# Mutating a minibinder against a Cronobacter DUF943 family protein

Target sequence: LHQNYFTAQILVNDLPLSSSAKIDWWIKNSKPLLDKYHLNDKDIYIFAWGNGYQEEGKADRLCFADVAPPRNCIDKNILMSVSKTRSGKTEYRIDDEIWLQEPGQQPLQIK

Starting binder, 90 residues: QRRFEVAFASDFEELRKIREAIRELERQLDVNFDLDVLRELMRRLEEILGEYGIERRDPRNRADRMFFENARAKLQRLQDEADEARRERQ

Folding the sequences together gives this model.
Amino acid sequence: LHQNYFTAQILVNDLPLSSSAKIDWWIKNSKPLLDKYHLNDKDIYIFAWGNGYQEEGKADRLCFADVAPPRNCIDKNILMSVSKTRSGKTEYRIDDEIWLQEPGQQPLQIK
Amino acid sequence: QRRFEVAFASDFEELRKIREAIRELERQLDVNFDLDVLRELMRRLEEILGEYGIERRDPRNRADRMFFENARAKLQRLQDEADEARRERQ
Repeated sequence: LHQNYFTAQILVNDLPLSSSAKIDWWIKNSKPLLDKYHLNDKDIYIFAWGNGYQEEGKADRLCFADVAPPRNCIDKNILMSVSKTRSGKTEYRIDDEIWLQEPGQQPLQIK
Repeated sequence: QRRFEVAFASDFEELRKIREAIRELERQLDVNFDLDVLRELMRRLEEILGEYGIERRDPRNRADRMFFENARAKLQRLQDEADEARRERQ
């Protein structure tokens, strides 16, 4: 049991292309994931599945401690991050965009 | 059809320091902490971010940039909360 992880990474294929569709996907699908894996207190980083797990090699890859080496790394093709503020809002980052969502309301792009 | 997998990466040493510092600031703010110590922790954290600057890492690496921008935003919000608490004590 490793209690020091502050983030979780989710690998997904075929995530929608638009920012609003990515956020809608998260809103629709996230609760079972967050509950099953106990992620409600973590920052979430969503990566494209891409070529799947690979060796680290000489590329700048993200390697996972809970996946058996040597093929335990992915290309860093990040699609979105999701985090909660101390006030209970949900913040989405997609590329250089920032979207903020109050509970029970639609997310709004603020940057 | 979408597939997903949840995995846990080890934090970078610098990101771990940042996240641990943010968690400590949150804890101390909840117990009426000395705001001068919060300000010093913020200064040291900004030095770490500046020293390892996102520009010196591959600037096309959006994941690294997003990690550090998220951490910086959390720290800025905590500083704002601490400053507001200080004004309310006066």

The target is a DUF943 family protein from Cronobacter, possibly a single domain of it. The binder's first strand pairs with the target strand bearing Q9 and L11, its first helix passes target F6 and R86, and its third helix lies across target Y45, F47 and I78. Every structure here, and every gain, loss or tie, is computed rather than measured.

## E26M/A63T/E81D

Problem. Binder E26 and E81 both touch target R86, E81 through a salt bridge, while binder A63 sits against target F47, K76 and I78. How does E26M/A63T/E81D fare against the starting design?

Solution. It is predicted to fare worse, and no reliable complex emerges. Less reach toward R86 or crowding at position 63 could be responsible, but the mutations cannot be judged separately.

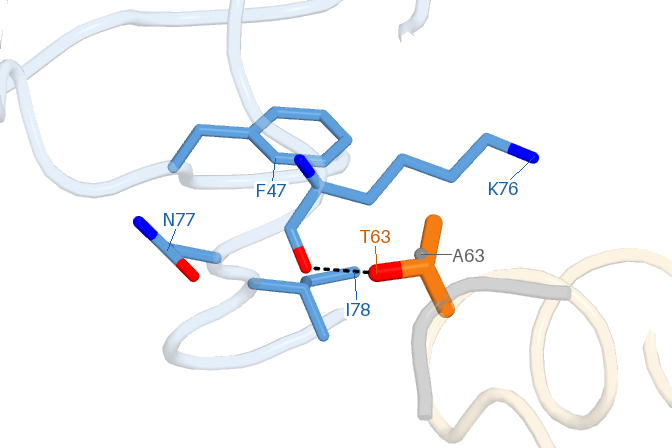
A63T beside target F47, K76, N77 and I78, with the old side chain gray, the new one orange and target residues blue. Throughout, dashed lines are the polar contacts of just the one model drawn; the text counts only contacts that most of the models share.

## Q1H

Problem. Binder Q1, at the tip of the chain, only grazes target N13 and D14. Would Q1H strengthen the grip?

Solution. No, the modelled grip weakens and the binder's placement becomes uncertain. Such marginal contacts do not explain the loss.

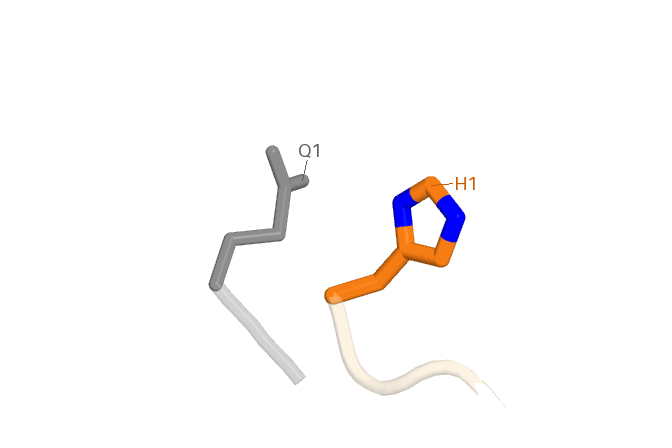
Q1H overlaid on the earlier design's pose, with no target residue near enough to draw.

## V6Q

Problem. Binder V6, in the first strand, rests against target Y37 and L39. What happens to binding with V6Q?

Solution. Predicted binding decreases, with no dependable pose. A polar amide probably suits this greasy patch less well than valine, which also favors strand geometry.

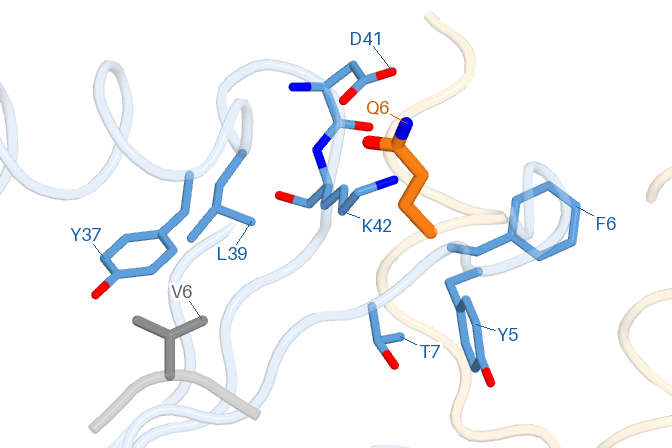
V6Q overlaid on the earlier pose, near target Y37, L39 and K42.

## F8A

Problem. Binder F8, just past that strand, touches target Y5, A8, L39 and K42, and its backbone hydrogen-bonds to target A65 and D66. How does F8A compare?

Solution. It is expected to fare worse, and its docking is unresolved. Alanine can make the same backbone bonds, so the missing ring is the likelier cause.

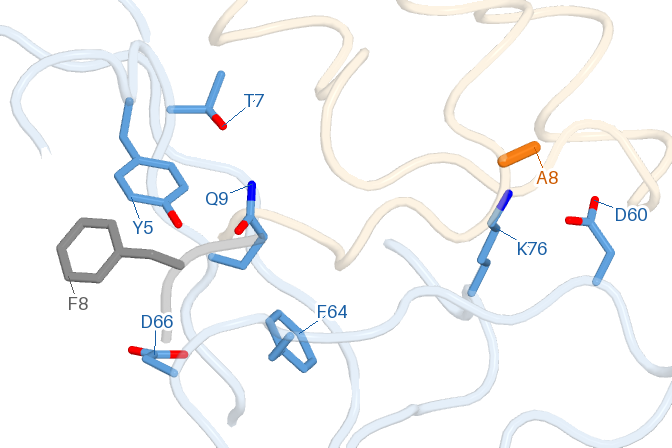
F8A overlaid on the earlier pose, near target Y5, F64 and D66.

## D64W

Problem. Binder D64, in the third helix, forms a salt bridge with target K76 but lies near the like-charged target D60. Would D64W tighten the hold?

Solution. No, the predicted hold loosens, leaving no trustworthy arrangement. Any relief from repulsion seems outweighed by losing the bridge and fitting a large ring between charged groups.

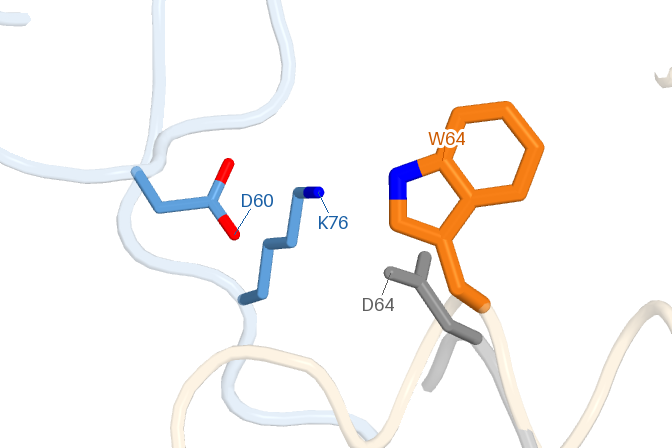
D64W with target D60 and K76.

## R19L

Problem. Binder R19, in the first helix, leans on target F6 and forms a salt bridge with target D43. What does R19L do to binding?

Solution. Predicted binding increases, and this variant becomes the best design so far. L19 gives up the bridge but keeps the F6 contact, suggesting that nonpolar packing matters more than charge here.

Other shifts may contribute. Binder V6 reaches target L33, binder E26 gains a salt bridge to target R86, and binder N70 moves its hydrogen bond from target S83 to Y45.

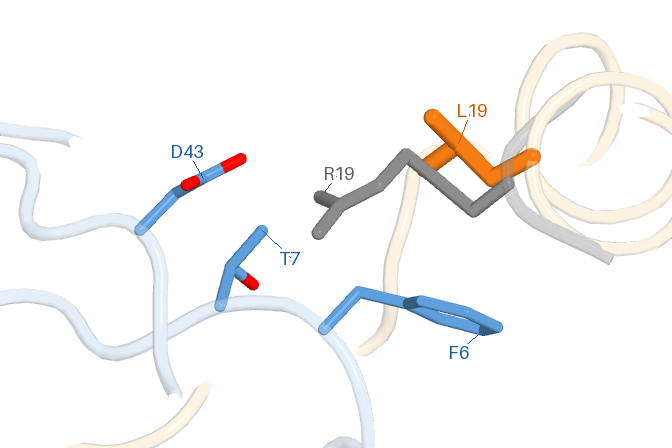
R19L with target F6, T7 and D43.

## A63Q

Problem. Binder A63 nestles among target F47, K76 and I78. How does A63Q fare against the best design so far, which carries R19L?

Solution. It is predicted to fare far worse, with no credible pose. The helix probably lies too close to the target for a long polar side chain. The earlier variant containing A63T fits that reading without proving it.

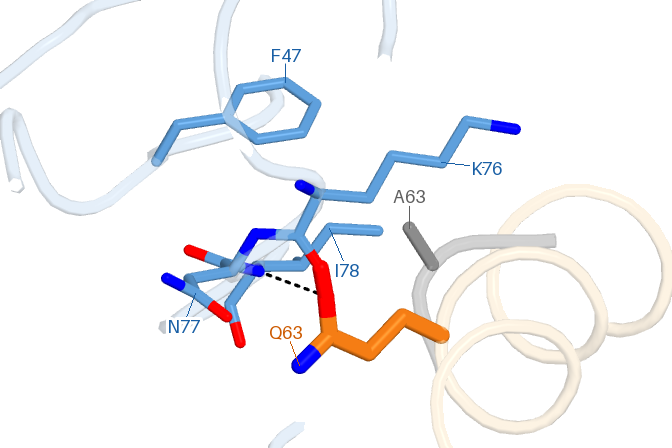
A63Q with target F47, K76, N77 and I78.

## R2Y

Problem. Binder R2 hydrogen-bonds to the backbone of target D14 and touches target W25. Would R2Y strengthen the grip?

Solution. No, computed binding stays roughly where it was, and R2 is kept. Tyrosine spreads over target D14, L15, P16 and W25, but the hydrogen bond goes, as does binder V6's contact with target L33. The gains and losses apparently cancel.

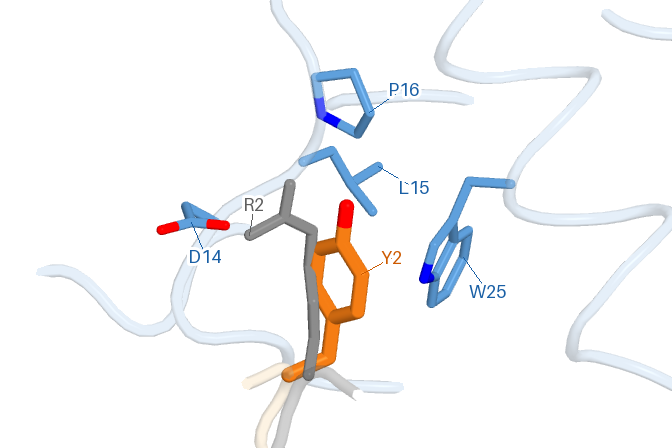
R2Y with target D14, L15, P16 and W25.

## V6E

Problem. Binder V6 now lies against target L33 and Y37. What happens to binding with V6E?

Solution. Predicted binding drops sharply, and no pose is convincing. Burying a charge among nonpolar side chains is costly. Together with V6Q, this points to a need for a hydrophobic residue.

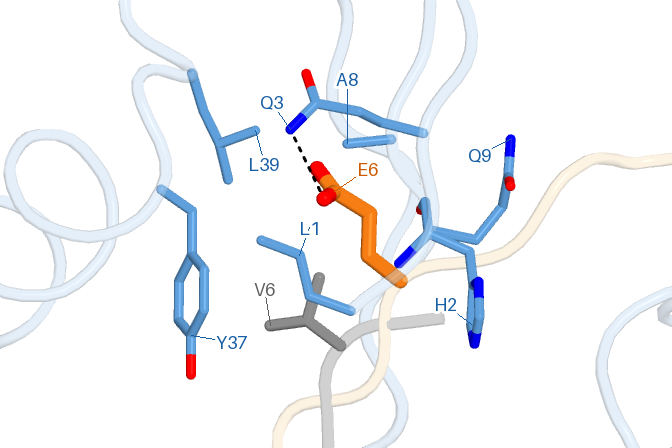
V6E with target A8, Q9, Y37 and L39.

## K74Y

Problem. Binder K74, in the third helix, forms a salt bridge with target D43. How does K74Y compare?

Solution. It fares far worse in the prediction, which cannot place the binder securely. Tyrosine cannot supply the ion pair, and its rigid ring may fit poorly.

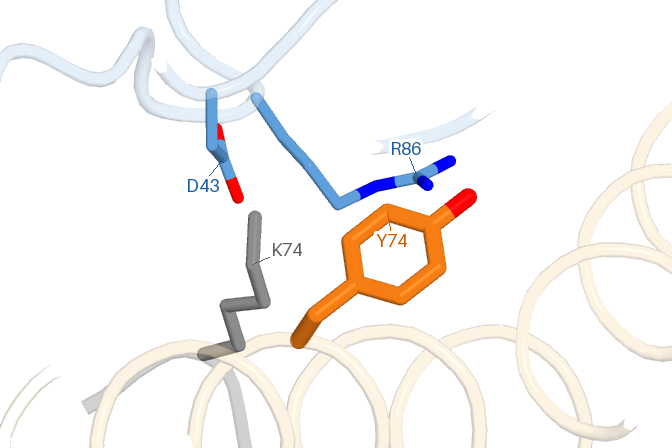
K74Y with target D43 and R86.

## F67N

Problem. Binder F67, also in the third helix, presses against target Y45. Would F67N improve the hold?

Solution. No, the modelled hold is much weaker and the docking doubtful. Small, polar asparagine probably cannot replace the packing between aromatic rings, and it is a poorer helix former.

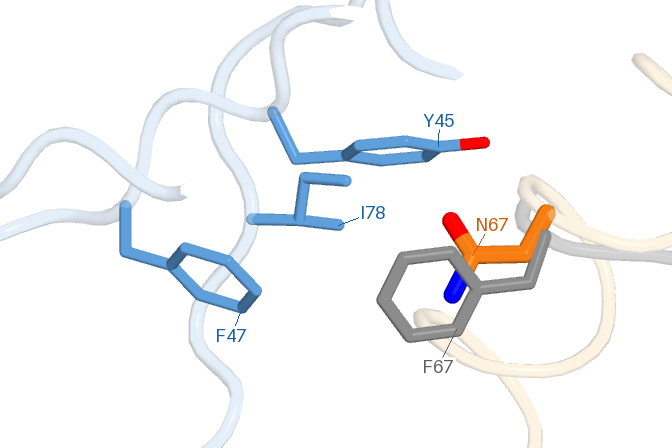
F67N with target Y45, F47 and I78.

## F8A in the R19L background

Problem. With R19L present, binder F8 touches target A8 and L39, and its backbone bonds to target D66. What does F8A do here?

Solution. Predicted binding decreases, again without a settled pose. The ring appears useful in both backgrounds, whether for packing or for shaping the loop.

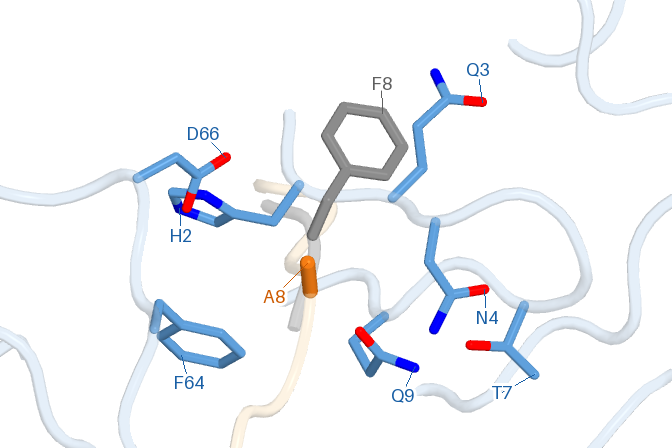
F8A with target T7, Q9, F64 and D66.

## K74R

Problem. Binder K74 pairs with target D43, and arginine carries the same charge as lysine. How does K74R fare?

Solution. It is predicted to fare worse, with an uncertain placement. Charge alone seems insufficient. Since tyrosine also lost ground, lysine's slim, flexible shape may matter too.

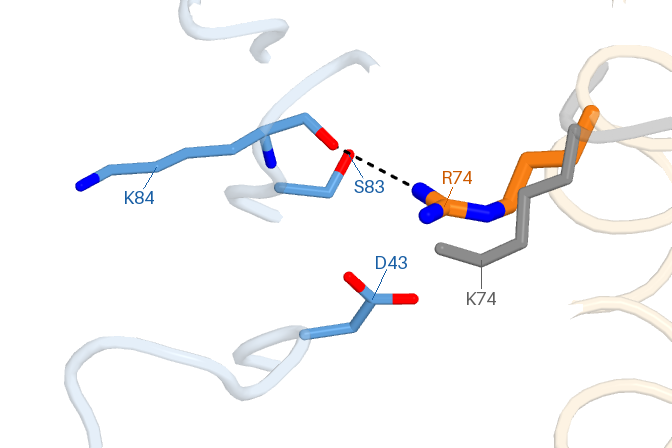
K74R with target D43, S83 and K84.

## D11Q

Problem. Binder D11, in the loop before the first helix, hydrogen-bonds to target T7. Would D11Q strengthen the grip?

Solution. No, the computed grip weakens even though Q11 keeps that bond. Binder F12 leaves target L62, and binder E26 and D30 lose their salt bridges to target R86. The longer side chain may nudge the loop and the helix that follows.

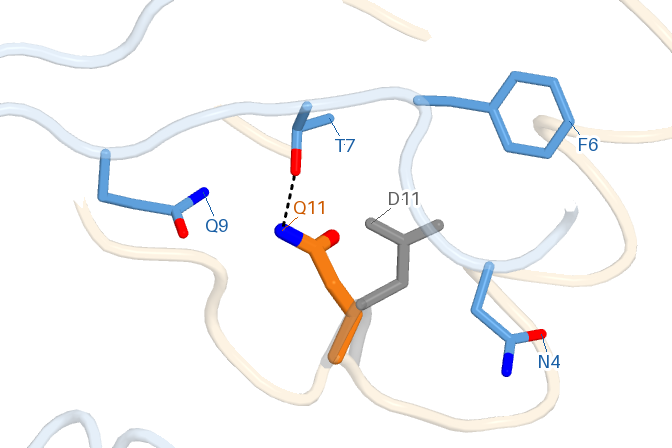
D11Q with target N4, F6, T7 and Q9.

## R2V/D11H/N70D

Problem. Binder R2 contacts target D14 and W25, while binder D11 and N70 hydrogen-bond to target T7 and Y45, respectively. What happens with R2V/D11H/N70D?

Solution. Predicted binding falls steeply, and no reliable complex forms. D70 could be repelled by the target's nearby D43 and E91, but any of the mutations might be responsible.

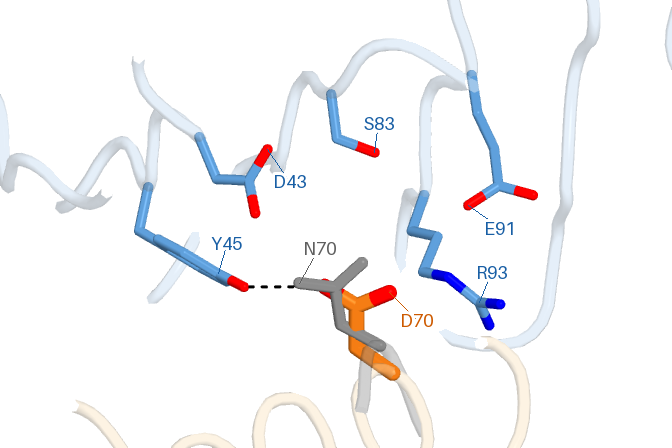
N70D with target D43, Y45, S83, E91 and R93.

## L19Q/M66H/N70L

Problem. Binder L19 touches target F6, binder M66 lies on target I78, S81 and R93, and binder N70 bonds to target Y45. How does L19Q/M66H/N70L compare?

Solution. It is expected to fare worse. Q19 only brushes target F6, T7 and Y45. H66 keeps methionine's neighbors and adds a hydrogen bond to S81, while L70 touches target D43 instead of Y45. Binder E26 loses its bridge to target R86, and binder R77 leaves target T85. Poorer packing on F6 and Y45 is a plausible cause, though no mutation is isolated.

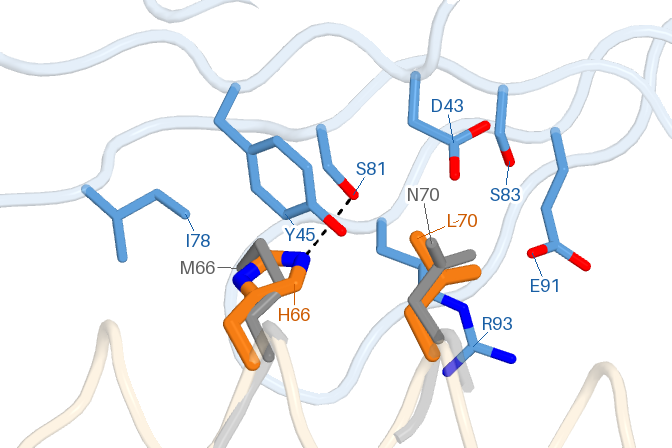
M66H/N70L with target D43, Y45, I78, S81 and R93.

## N70V

Problem. Binder N70, a helical turn from F67, hydrogen-bonds to target Y45. Would N70V alone strengthen the grip?

Solution. Yes, predicted binding strengthens greatly, making R19L/N70V the best design so far. Valine packs against Y45, binder F67 gains target F47, and binder R16 reaches target F6, although binder N61 loses its bond to target D60.

A compact nonpolar group probably seats the helix better than the amide does. Leucine missed Y45 in the previous variant, so size may matter, though other mutations accompanied it.

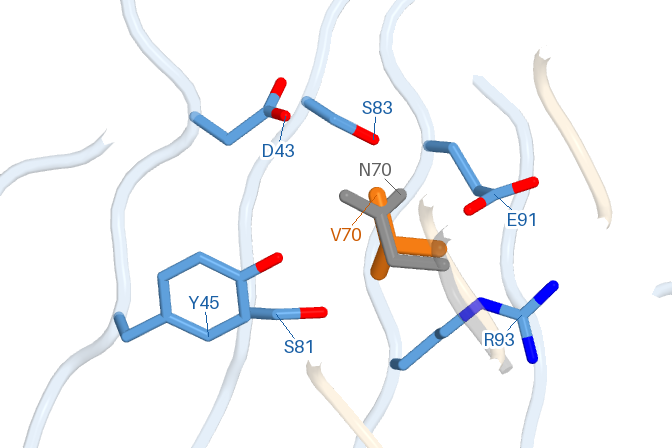
N70V with target D43, Y45, S81 and S83.

## R3Q/R16E/E20A

Problem. Binder R3 pairs its backbone with target N13 and touches target W49. Binder R16 and E20, in the first helix, both rest on target F6. What does R3Q/R16E/E20A do to binding?

Solution. Predicted binding increases, and all three mutations are kept. E16 packs against target Y5 and F6, and hydrogen-bonds to the F6 and T7 backbone and to the T7 side chain. A20 retains the F6 contact, while Q3 merely skims target L11, V12 and N13. Binder F12 gains target Q9, and binder F8 leaves target L39.

Glutamate is a good acceptor for backbone NH groups, which could explain the gain, but no variant separates it from the other mutations.

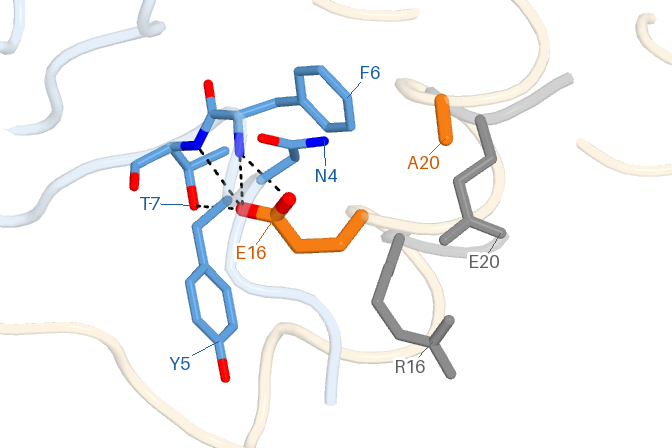
R16E/E20A with target N4, Y5, F6 and T7.

## The final design

The best design overall carries R3Q/R16E/R19L/E20A/N70V. It is predicted to bind far better than the start, with a confidently modelled interface.

Final sequence: QRQFEVAFASDFEELEKILAAIRELERQLDVNFDLDVLRELMRRLEEILGEYGIERRDPRNRADRMFFEVARAKLQRLQDEADEARRERQ

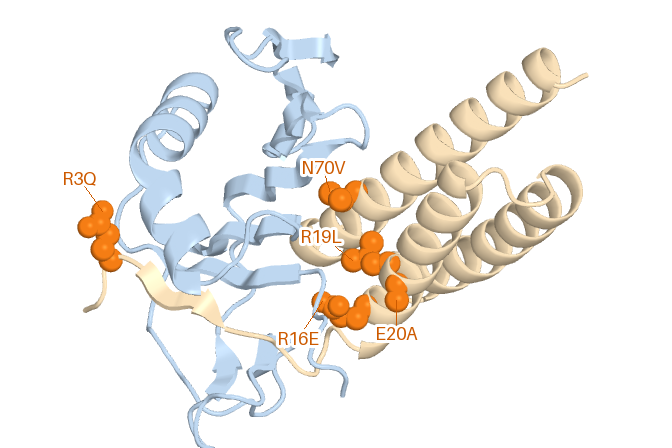
The final complex, with the target pale blue, the binder pale orange and the mutated side chains as orange spheres.

## What this target wants from a binder

The predictions favor a binder strand paired with target Q9 and L11, with hydrophobic F4 and V6 covering target L33, Y37 and L39. They disfavor polar or charged residues at binder position 6. Binder F8 also does better than alanine, although its packing fades in the final model.

Around target F6, they favor leucine at binder position 19. Binder E16 and A20 fit alongside it, though their support comes only from a combined variant.

On the target's Y45, F47 and I78 face, they favor a tiny residue at binder position 63, an aromatic at 67 and a compact hydrophobe at 70, where valine gives the largest single-mutation gain.

Among polar contacts, they favor keeping binder D11 near target T7, binder D64 against target K76, lysine itself at position 74 against target D43, and acidic residues around target R86. The changes to avoid are those that crowd the third helix, put polar groups on nonpolar patches or disturb these pairings, even with a similar side chain.